The target is the Transcobalamin-like C-terminal domain-containing protein from Carnobacteriaceae.

Target sequence: MYKLKPLLILGLTLILTACGAPANNESASSQVVPEQASSISIPETVEATIVFEVDEEEQADMARSLKVEEGTTLLDAMNVEYEVKETDGFITAIDGIEQDDSKNKWWLYSVNGEDGTVGAADYEIKEDDQIKWTLNGN

Starting minibinder sequence: SNNLSPEGRRREIKRIIVRIPIFLLLMIKRTNKMAKKADGEERERLEAEVEFLKFLLKIAMELLAQ

Folding the sequences together gives this model.
Amino acid sequence: MYKLKPLLILGLTLILTACGAPANNESASSQVVPEQASSISIPETVEATIVFEVDEEEQADMARSLKVEEGTTLLDAMNVEYEVKETDGFITAIDGIEQDDSKNKWWLYSVNGEDGTVGAADYEIKEDDQIKWTLNGN
Amino acid sequence: SNNLSPEGRRREIKRIIVRIPIFLLLMIKRTNKMAKKADGEERERLEAEVEFLKFLLKIAMELLAQ
């Protein structure tokens, strides 16, 4: 069982690509939305949703609709809405629901159906993000 | 700047390091999903890769906890 190196190299390349190139989505010049030249003193906000799945079952009572300031990280939003235990952005418990290393159950998130590849402290929430936290056996 | 303190630098390094166990978890998830769709020798190989990845994950989590 010695072919892990190709797997790690491939996976590392994907992470770097996902972090670097695709995240640099330079919106075209057509982003000009006519501002009504009013309420500029109000910080821009973004809306997002957070949903949860534990053991492949949806946890509807933990779901949230968020309205946060532009630039808010996922970890910051999580700390406002939930009781979070974490180590340097690696979340180990949410609202008292802990990971279980013996059952290979760890908290992971996805955004718009794509797995998060950075710690929650490094993910800035964007408009209409659909964020899903999962605690499933692997 | 404000990231030059010893504590700030250590936190930044750990935020980079935390990507390693995340990557390993994602690889375990993807590889196990492929194993469930495969059969025969391919399935056995993929299951062995999952077990090796789980071993690496244990090491990575122990290092992060330092």
């Amino acid at each position: 069982m010695y072919k892990l190196k190709p797997l790690l190299i491939l996976g590392l390349t994907l992470i770097l690509t996902a972090c670097g190139a695709p995240a640099n989505n330079e919106s075209a010049s057509s982003q000009v939305v006519p501002e009504q030249a009013s309420s500029i003193s109000i910080p821009e906000t973004v809306e997002a949703t957070i949903v949860f799945e534990v053991d492949e079952e949806e946890q509807a009572d933990m779901a949230r609709s968020l309205k946060v300031e532009e630039g808010t990280t996922l970890l910051d939003a999580m700390n406002v809405e939930y009781e979070v235990k974490e180590t340097d952005g690696f979340i180990t418990a949410i609202d008292g629901i802990e990971q279980d290393d013996s059952k290979n159950k760890w908290w992971l998130y996805s955004v718009n159906g794509e797995d998060g590849t950075v710690g929650a402290a490094d993910y800035e929430i964007k408009e209409d993000d659909q964020i899903k936290w999962t605690l499933n056996g692997n | 700047s404000n990231n030059l303190s010893p504590e700030g630098r250590r936190r930044e390094i750990k935020r980079i390091i935390v990507r390693i166990p995340i990557f390993l978890l994602l690889m375990i998830k993807r590889t196990n999903k492929m194993a469930k769709k495969a059969d025969g020798e391919e399935r056995e190989r993929l299951e062995a890769e999952v077990e090796f990845l789980k071993f690496l994950l244990k090491i990575a989590m122990e290092l992060l906890a330092q």

All structures and outcomes here are computed predictions, and none has been tested at the bench.

## Design 1: L25N and E49W

In the starting binder, our first reference, Leu25 on helix 1 rested against the target's Phe90, Trp106 and Leu108, while Glu49 on helix 2 had no steady contact. Together, the L25N and E49W substitutions reduced predicted affinity.

Asn25 kept only Trp106 and Leu108, Trp49 found no partner, and the binder's Arg30 gained a salt bridge to target Asp115. A short, polar asparagine may cover this greasy patch poorly, though Trp49 could share the blame.

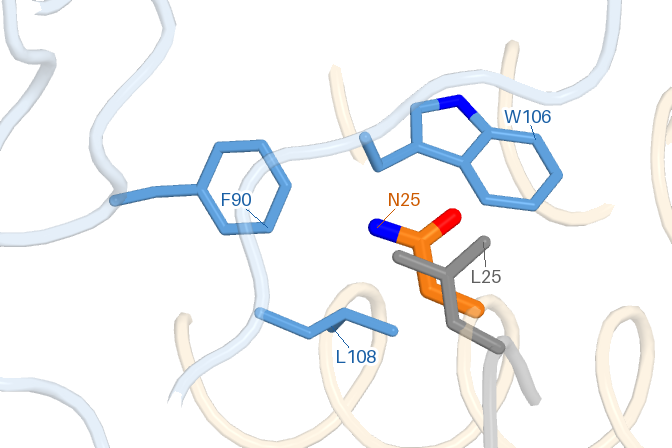
L25N beside Phe90, Trp106 and Leu108, with the old side chain gray, the new one orange and target residues blue. The close-ups each come from a single predicted structure, whose polar contacts are dashed; the text follows the consensus of the predictions, so the two can differ.

## Design 2: V18S

V18S replaced a helix 1 valine that sat against the target's Phe90. This binder was predicted to bind more loosely than the reference.

Ser18 only grazed target Phe90 and Asp122, and the binder's Lys14 stopped leaning on target Asp88. Serine probably offers the aromatic ring too little nonpolar surface.

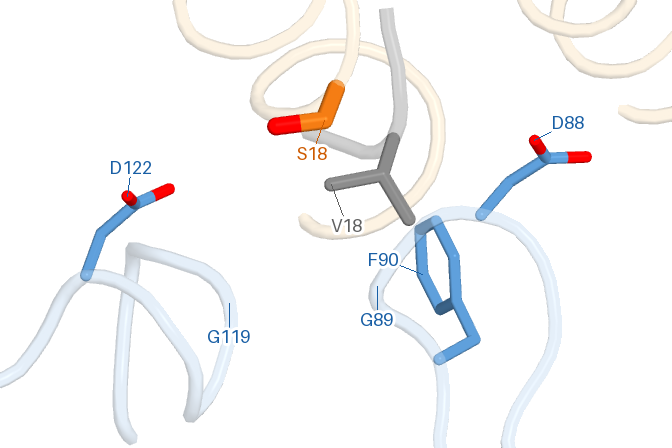
V18S with target Asp88, Phe90 and Asp122.

## Design 3: F23H and T31S

Neither Phe23 nor Thr31, both on binder helix 1, touched the target consistently. According to the structural model, F23H with T31S increased binding, and this design became the reference.

His23 settled against target Thr117, Ser31 made no steady contact, and the binder's Lys54 no longer packed against target Asn104. Histidine may suit a polar neighbor like threonine, but neither substitution was tested alone.

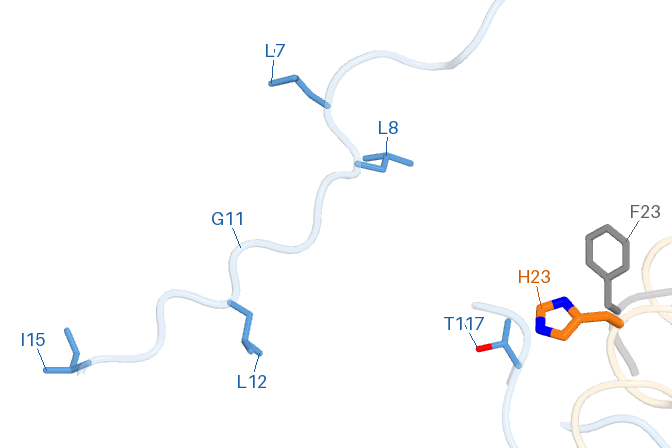
F23H with target Thr117 and nearby Leu8, Leu12 and Ile15.

## Design 4: L26A

Leu26 on binder helix 1 lay across the target's Leu108 and Asp115. The binder bearing L26A underperformed the reference by a wide margin in the prediction.

Ala26 reached only Asp115, the binder shifted, and its Lys29 came to touch Leu108. Leucine's bulk likely fills a space that a methyl group cannot.

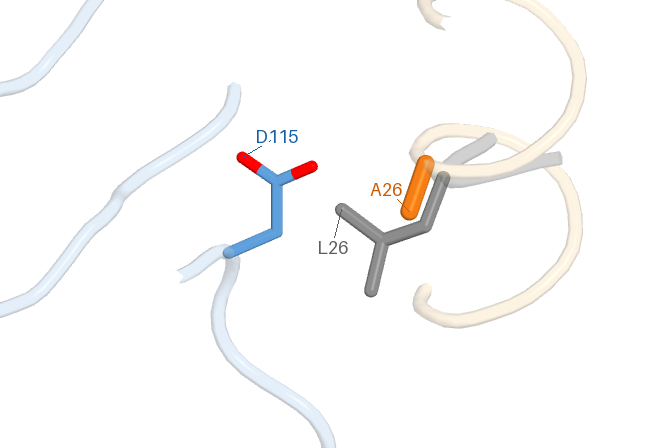
L26A near target Asp115, with the old binder overlaid on the new pose.

## Design 5: N32E and L64K

Asn32 on binder helix 1 touched target Asn138 and hydrogen-bonded to its backbone, while Leu64 on helix 2 contacted target Thr87 and Asp88. Our model suggested that N32E with L64K severely hindered recognition of the target.

No reliable binding arrangement emerged. Glutamate's side chain cannot donate a hydrogen bond as asparagine's can, and lysine puts a charge where a hydrophobic group sat, so either could be responsible.

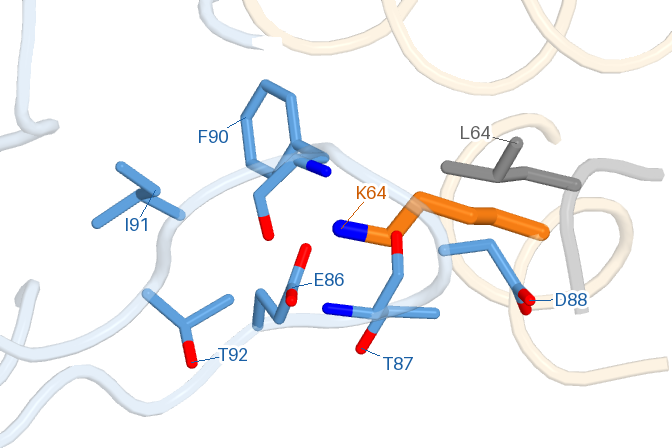
L64K near target Thr87, Asp88 and Phe90, with the variant overlaid on the earlier pose.

## Design 6: K14H

Lys14 on binder helix 1 lay against the target's Asp88 and formed a salt bridge with it. The binder bearing K14H was expected to stick less well than the reference.

His14 still touched Asp88 but traded the salt bridge for a hydrogen bond to its backbone, and binder Leu64 lost target Thr87. Histidine, being mostly uncharged, is probably a poorer partner for this acid.

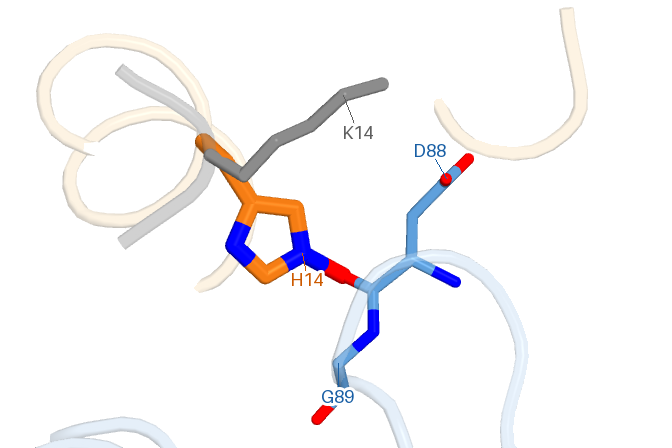
K14H beside target Asp88 and Gly89.

## Design 7: K14G and L26K

This design replaced the binder's Lys14, paired with target Asp88, and its Leu26, which covered target Leu108 and Asp115. The K14G and L26K substitutions sharply reduced predicted affinity.

The model could not place the binder with confidence. Glycine removes the salt bridge and tends to loosen helices, while lysine may fit poorly beside Leu108 despite the nearby acid.

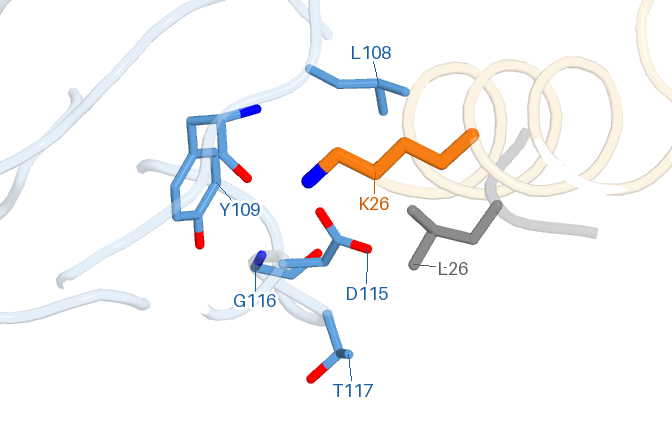
L26K near target Leu108, Asp115 and Thr117, with the variant overlaid on the earlier pose.

## Design 8: K14Y and K54L

The binder's Lys14 paired with target Asp88. Its Lys54, on helix 2, touched target Trp106 and hydrogen-bonded to Asn104 and the backbone of Asp101. With K14Y and K54L, modelled binding was far looser.

Tyr14 rested on Asp88 and Leu54 on Asn104 and Trp106, while binder Leu64 lost target Thr87. Packing apparently did not make up for the lysines' polar bonds, though the two losses cannot be separated.

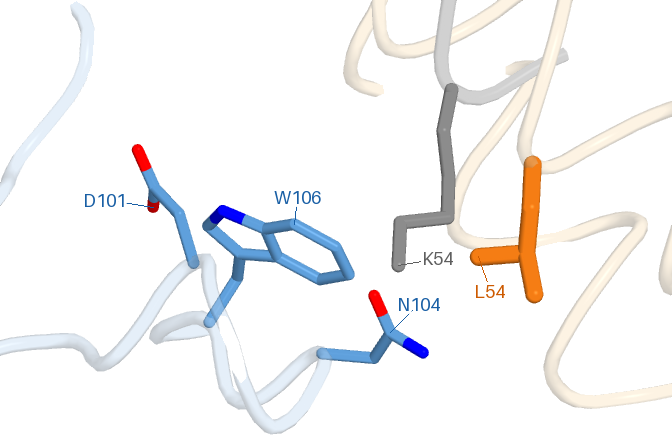
K54L with target Asp101, Asn104 and Trp106.

## Design 9: R19F and L64A

Arg19 on binder helix 1 leaned on the target's Val118, and Leu64 on its Thr87 and Asp88. According to the structural model, R19F with L64A greatly decreased binding.

Phe19 merely brushed target Thr117, and Ala64 hardly reached Asp88. Elsewhere, binder Lys29 met target Leu108, and binder Lys36 formed a salt bridge with target Glu56. The lost packing probably outweighed these gains.

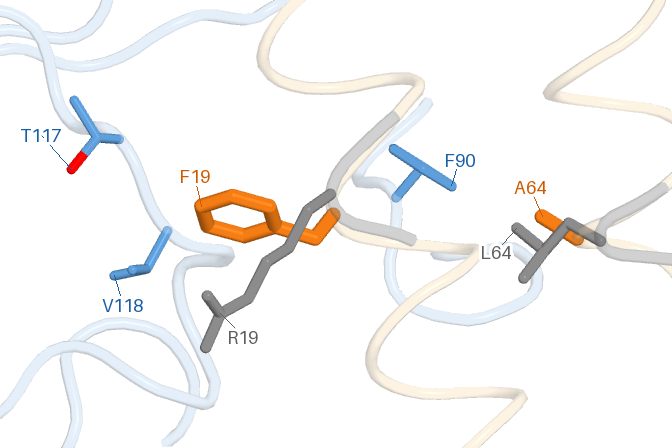
L64A and R19F with target Phe90, Thr117 and Val118, with the old binder overlaid on the new pose.

## Design 10: L25F and L26E

The binder's Leu25 contacted target Phe90, Trp106 and Leu108, and its neighbor Leu26 contacted Leu108 and Asp115. The binder bearing L25F and L26E was predicted to fall far short of the reference.

Its position on the target became uncertain. Glutamate may be repelled by Asp115, and the larger phenylalanine could crowd the target's aromatic rings.

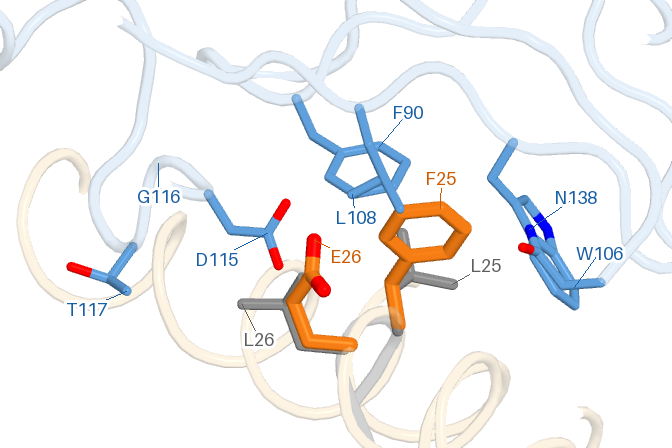
L25F and L26E near target Phe90, Trp106, Leu108 and Asp115, with the variant overlaid on the earlier pose.

## Design 11: R19V and L26M

In the reference, binder Arg19 touched target Val118, and binder Leu26 touched target Leu108 and Asp115. Our model suggested that R19V with L26M strongly hindered recognition.

Val19 had no lasting contact, and Met26 lay against target Thr117 instead of leucine's partners. Valine may be too short, and flexible methionine may not reproduce leucine's branched shape.

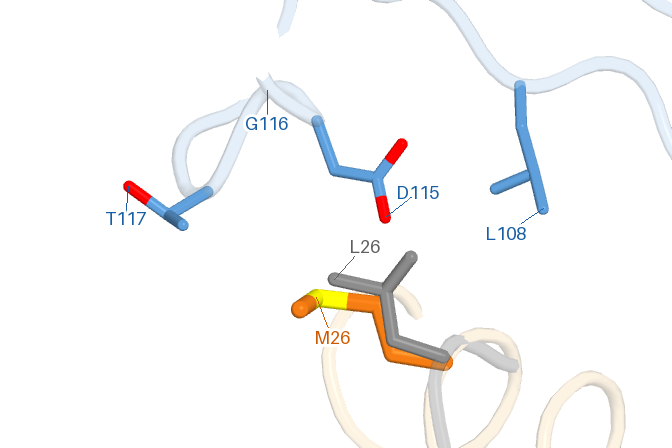
L26M with target Leu108, Asp115 and Thr117.

## Design 12: L64R

L64R changed only the helix 2 leucine beside the target's Thr87 and Asp88. The resulting binder was predicted to stick far worse than the reference.

There was no dependable pose from which to read contacts. Despite the acid nearby, this site seems to prefer a medium-sized hydrophobic side chain to a long, positive one.

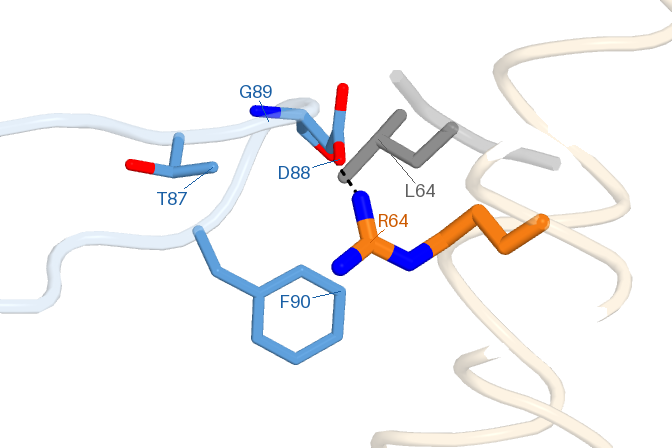
L64R with target Thr87, Asp88 and Phe90.

## Design 13: L25K

Here lysine replaced the binder's Leu25, which sat on target Phe90, Trp106 and Leu108. The L25K substitution enhanced predicted affinity and was carried into the new reference.

Lys25 kept Trp106 and Leu108 but not Phe90. The binder also lost Lys29's salt bridge to target Asp115, Lys54's hydrogen bond to target Asn104 and Leu64's contact with target Thr87. Lysine's long hydrocarbon stem may lie well along tryptophan, but the contacts do not explain the gain.

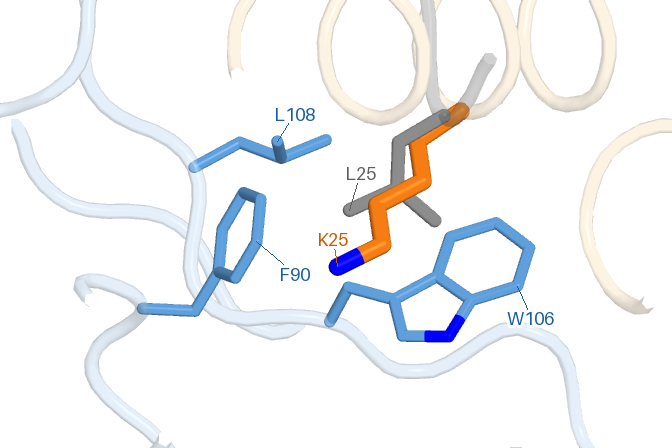
L25K with target Phe90, Trp106 and Leu108.

## Design 14: P21I and R30Y

On binder helix 1, Pro21 touched target Phe90, and Arg30 formed a salt bridge with target Asp115. With P21I and R30Y, the binder was predicted to bind more tightly, and it became the reference.

Ile21 stayed on Phe90, and Tyr30 hydrogen-bonded to Asp115. Binder Leu64 gained packing against target Asp88, while binder Met61 left Phe90. Replacing a mid-helix proline may steady the helix while preserving a hydrophobic contact, although Tyr30 could also have contributed.

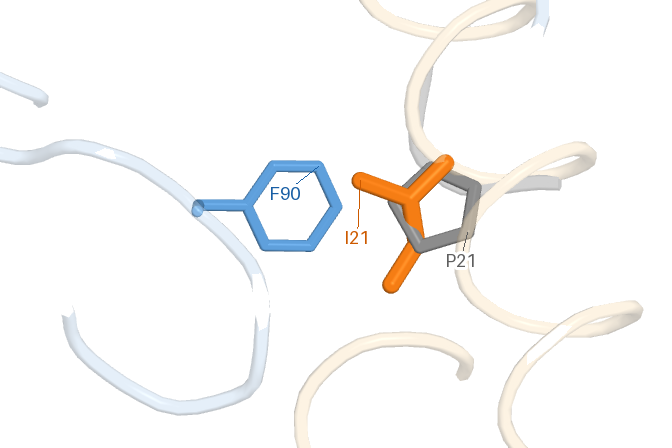
P21I beside target Phe90, with the old binder overlaid on the new pose.

## Design 15: V18Y

V18Y put tyrosine in place of the binder valine that met target Phe90. According to the structural model, it decreased binding by a large margin.

Tyr18 still touched Phe90 and added a hydrogen bond to the backbone of target Asp88, but the binder moved. The ring is probably too large for the space valine occupied.

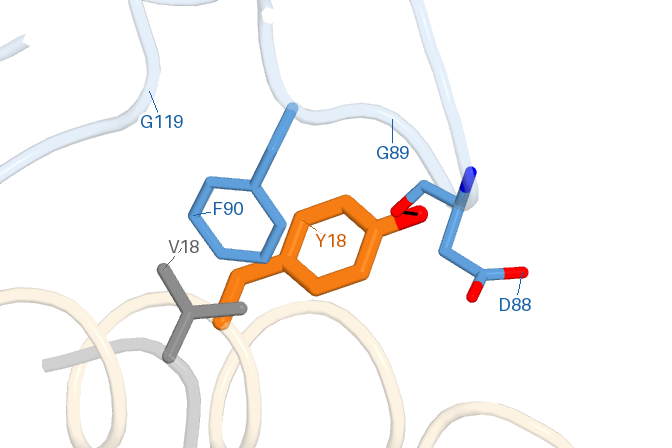
V18Y with target Asp88, Gly89, Phe90 and Gly119.

## Design 16: H23F and Y30R

The binder's His23 rested on target Thr117, and its Tyr30 hydrogen-bonded to target Asp115. The binder bearing H23F and Y30R, which restored both starting residues, performed about like the reference in the prediction and was not kept.

Neither restored residue held a steady contact, but binder Lys29 now touched target Trp106 and hydrogen-bonded to the backbone of target Asn136. Either this compensated, or His23 and Tyr30 contributed little.

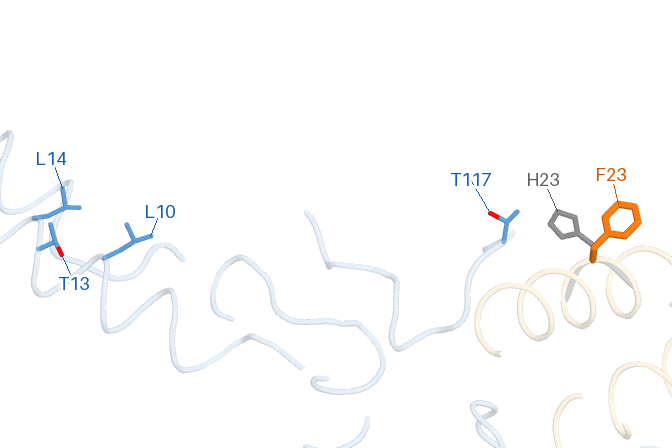
H23F with target Leu10, Thr13, Leu14 and Thr117.

## Design 17: R19M and A65K

Binder Arg19 lay against target Val118, while Ala65 on helix 2 just grazed target Asp88. Our model suggested that R19M with A65K left recognition essentially unchanged, so the reference stayed.

The pose shifted, with Met19 keeping Val118 and adding the target's Ile15, while Lys65 still only skimmed Asp88. Methionine may stand in for arginine's long stem, suggesting that reach matters more here than charge.

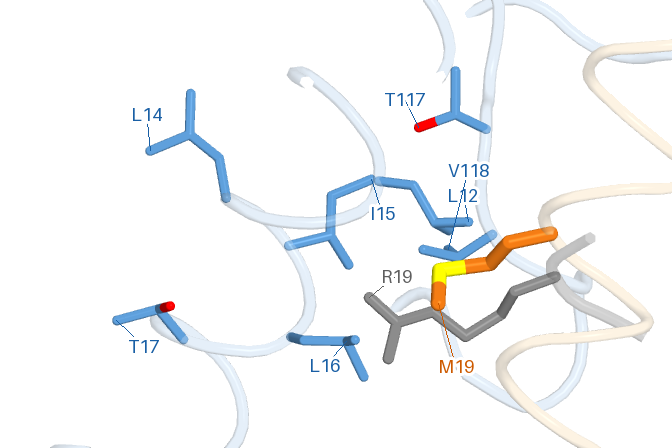
R19M with target Ile15, Thr117 and Val118.

## The final design

Design 14 was the best overall. It carried P21I, F23H, L25K, R30Y and T31S, and was predicted to bind far better than the starting binder, with a confidently modelled interface.

Final sequence: SNNLSPEGRRREIKRIIVRIIIHLKLMIKYSNKMAKKADGEERERLEAEVEFLKFLLKIAMELLAQ

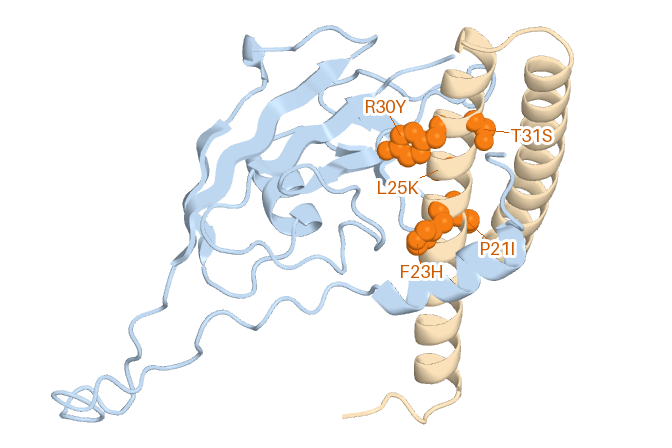
The final complex, with the target pale blue, the binder pale orange and side chains that differ from the start as orange spheres.

## What this target wants

The predictions favored hydrophobic side chains around the target's Phe90, supplied by binder Val18, Ile21, Ile22 and Leu64. Fit appeared important: valine beat both serine and tyrosine at position 18, and leucine beat arginine at 64. Against target Trp106 and Leu108, lysine was preferred at binder position 25, with binder Ile28 and Leu57 also covering Trp106.

Along the target loop from Asp115 to Asp122, the predictions favored binder Leu26 and, more tentatively, a long side chain at 19, while binder Arg15 supplied a salt bridge to Asp122. Lysine was preferred at binder position 14 and possibly at 54. Positions 23 and 30 looked more forgiving.

The models argued against shrinking Leu26 or adding a charge simply because an opposite charge lies nearby. Every design that replaced the binder's Leu26 or Leu64 was predicted to bind far worse, although most also carried a second substitution.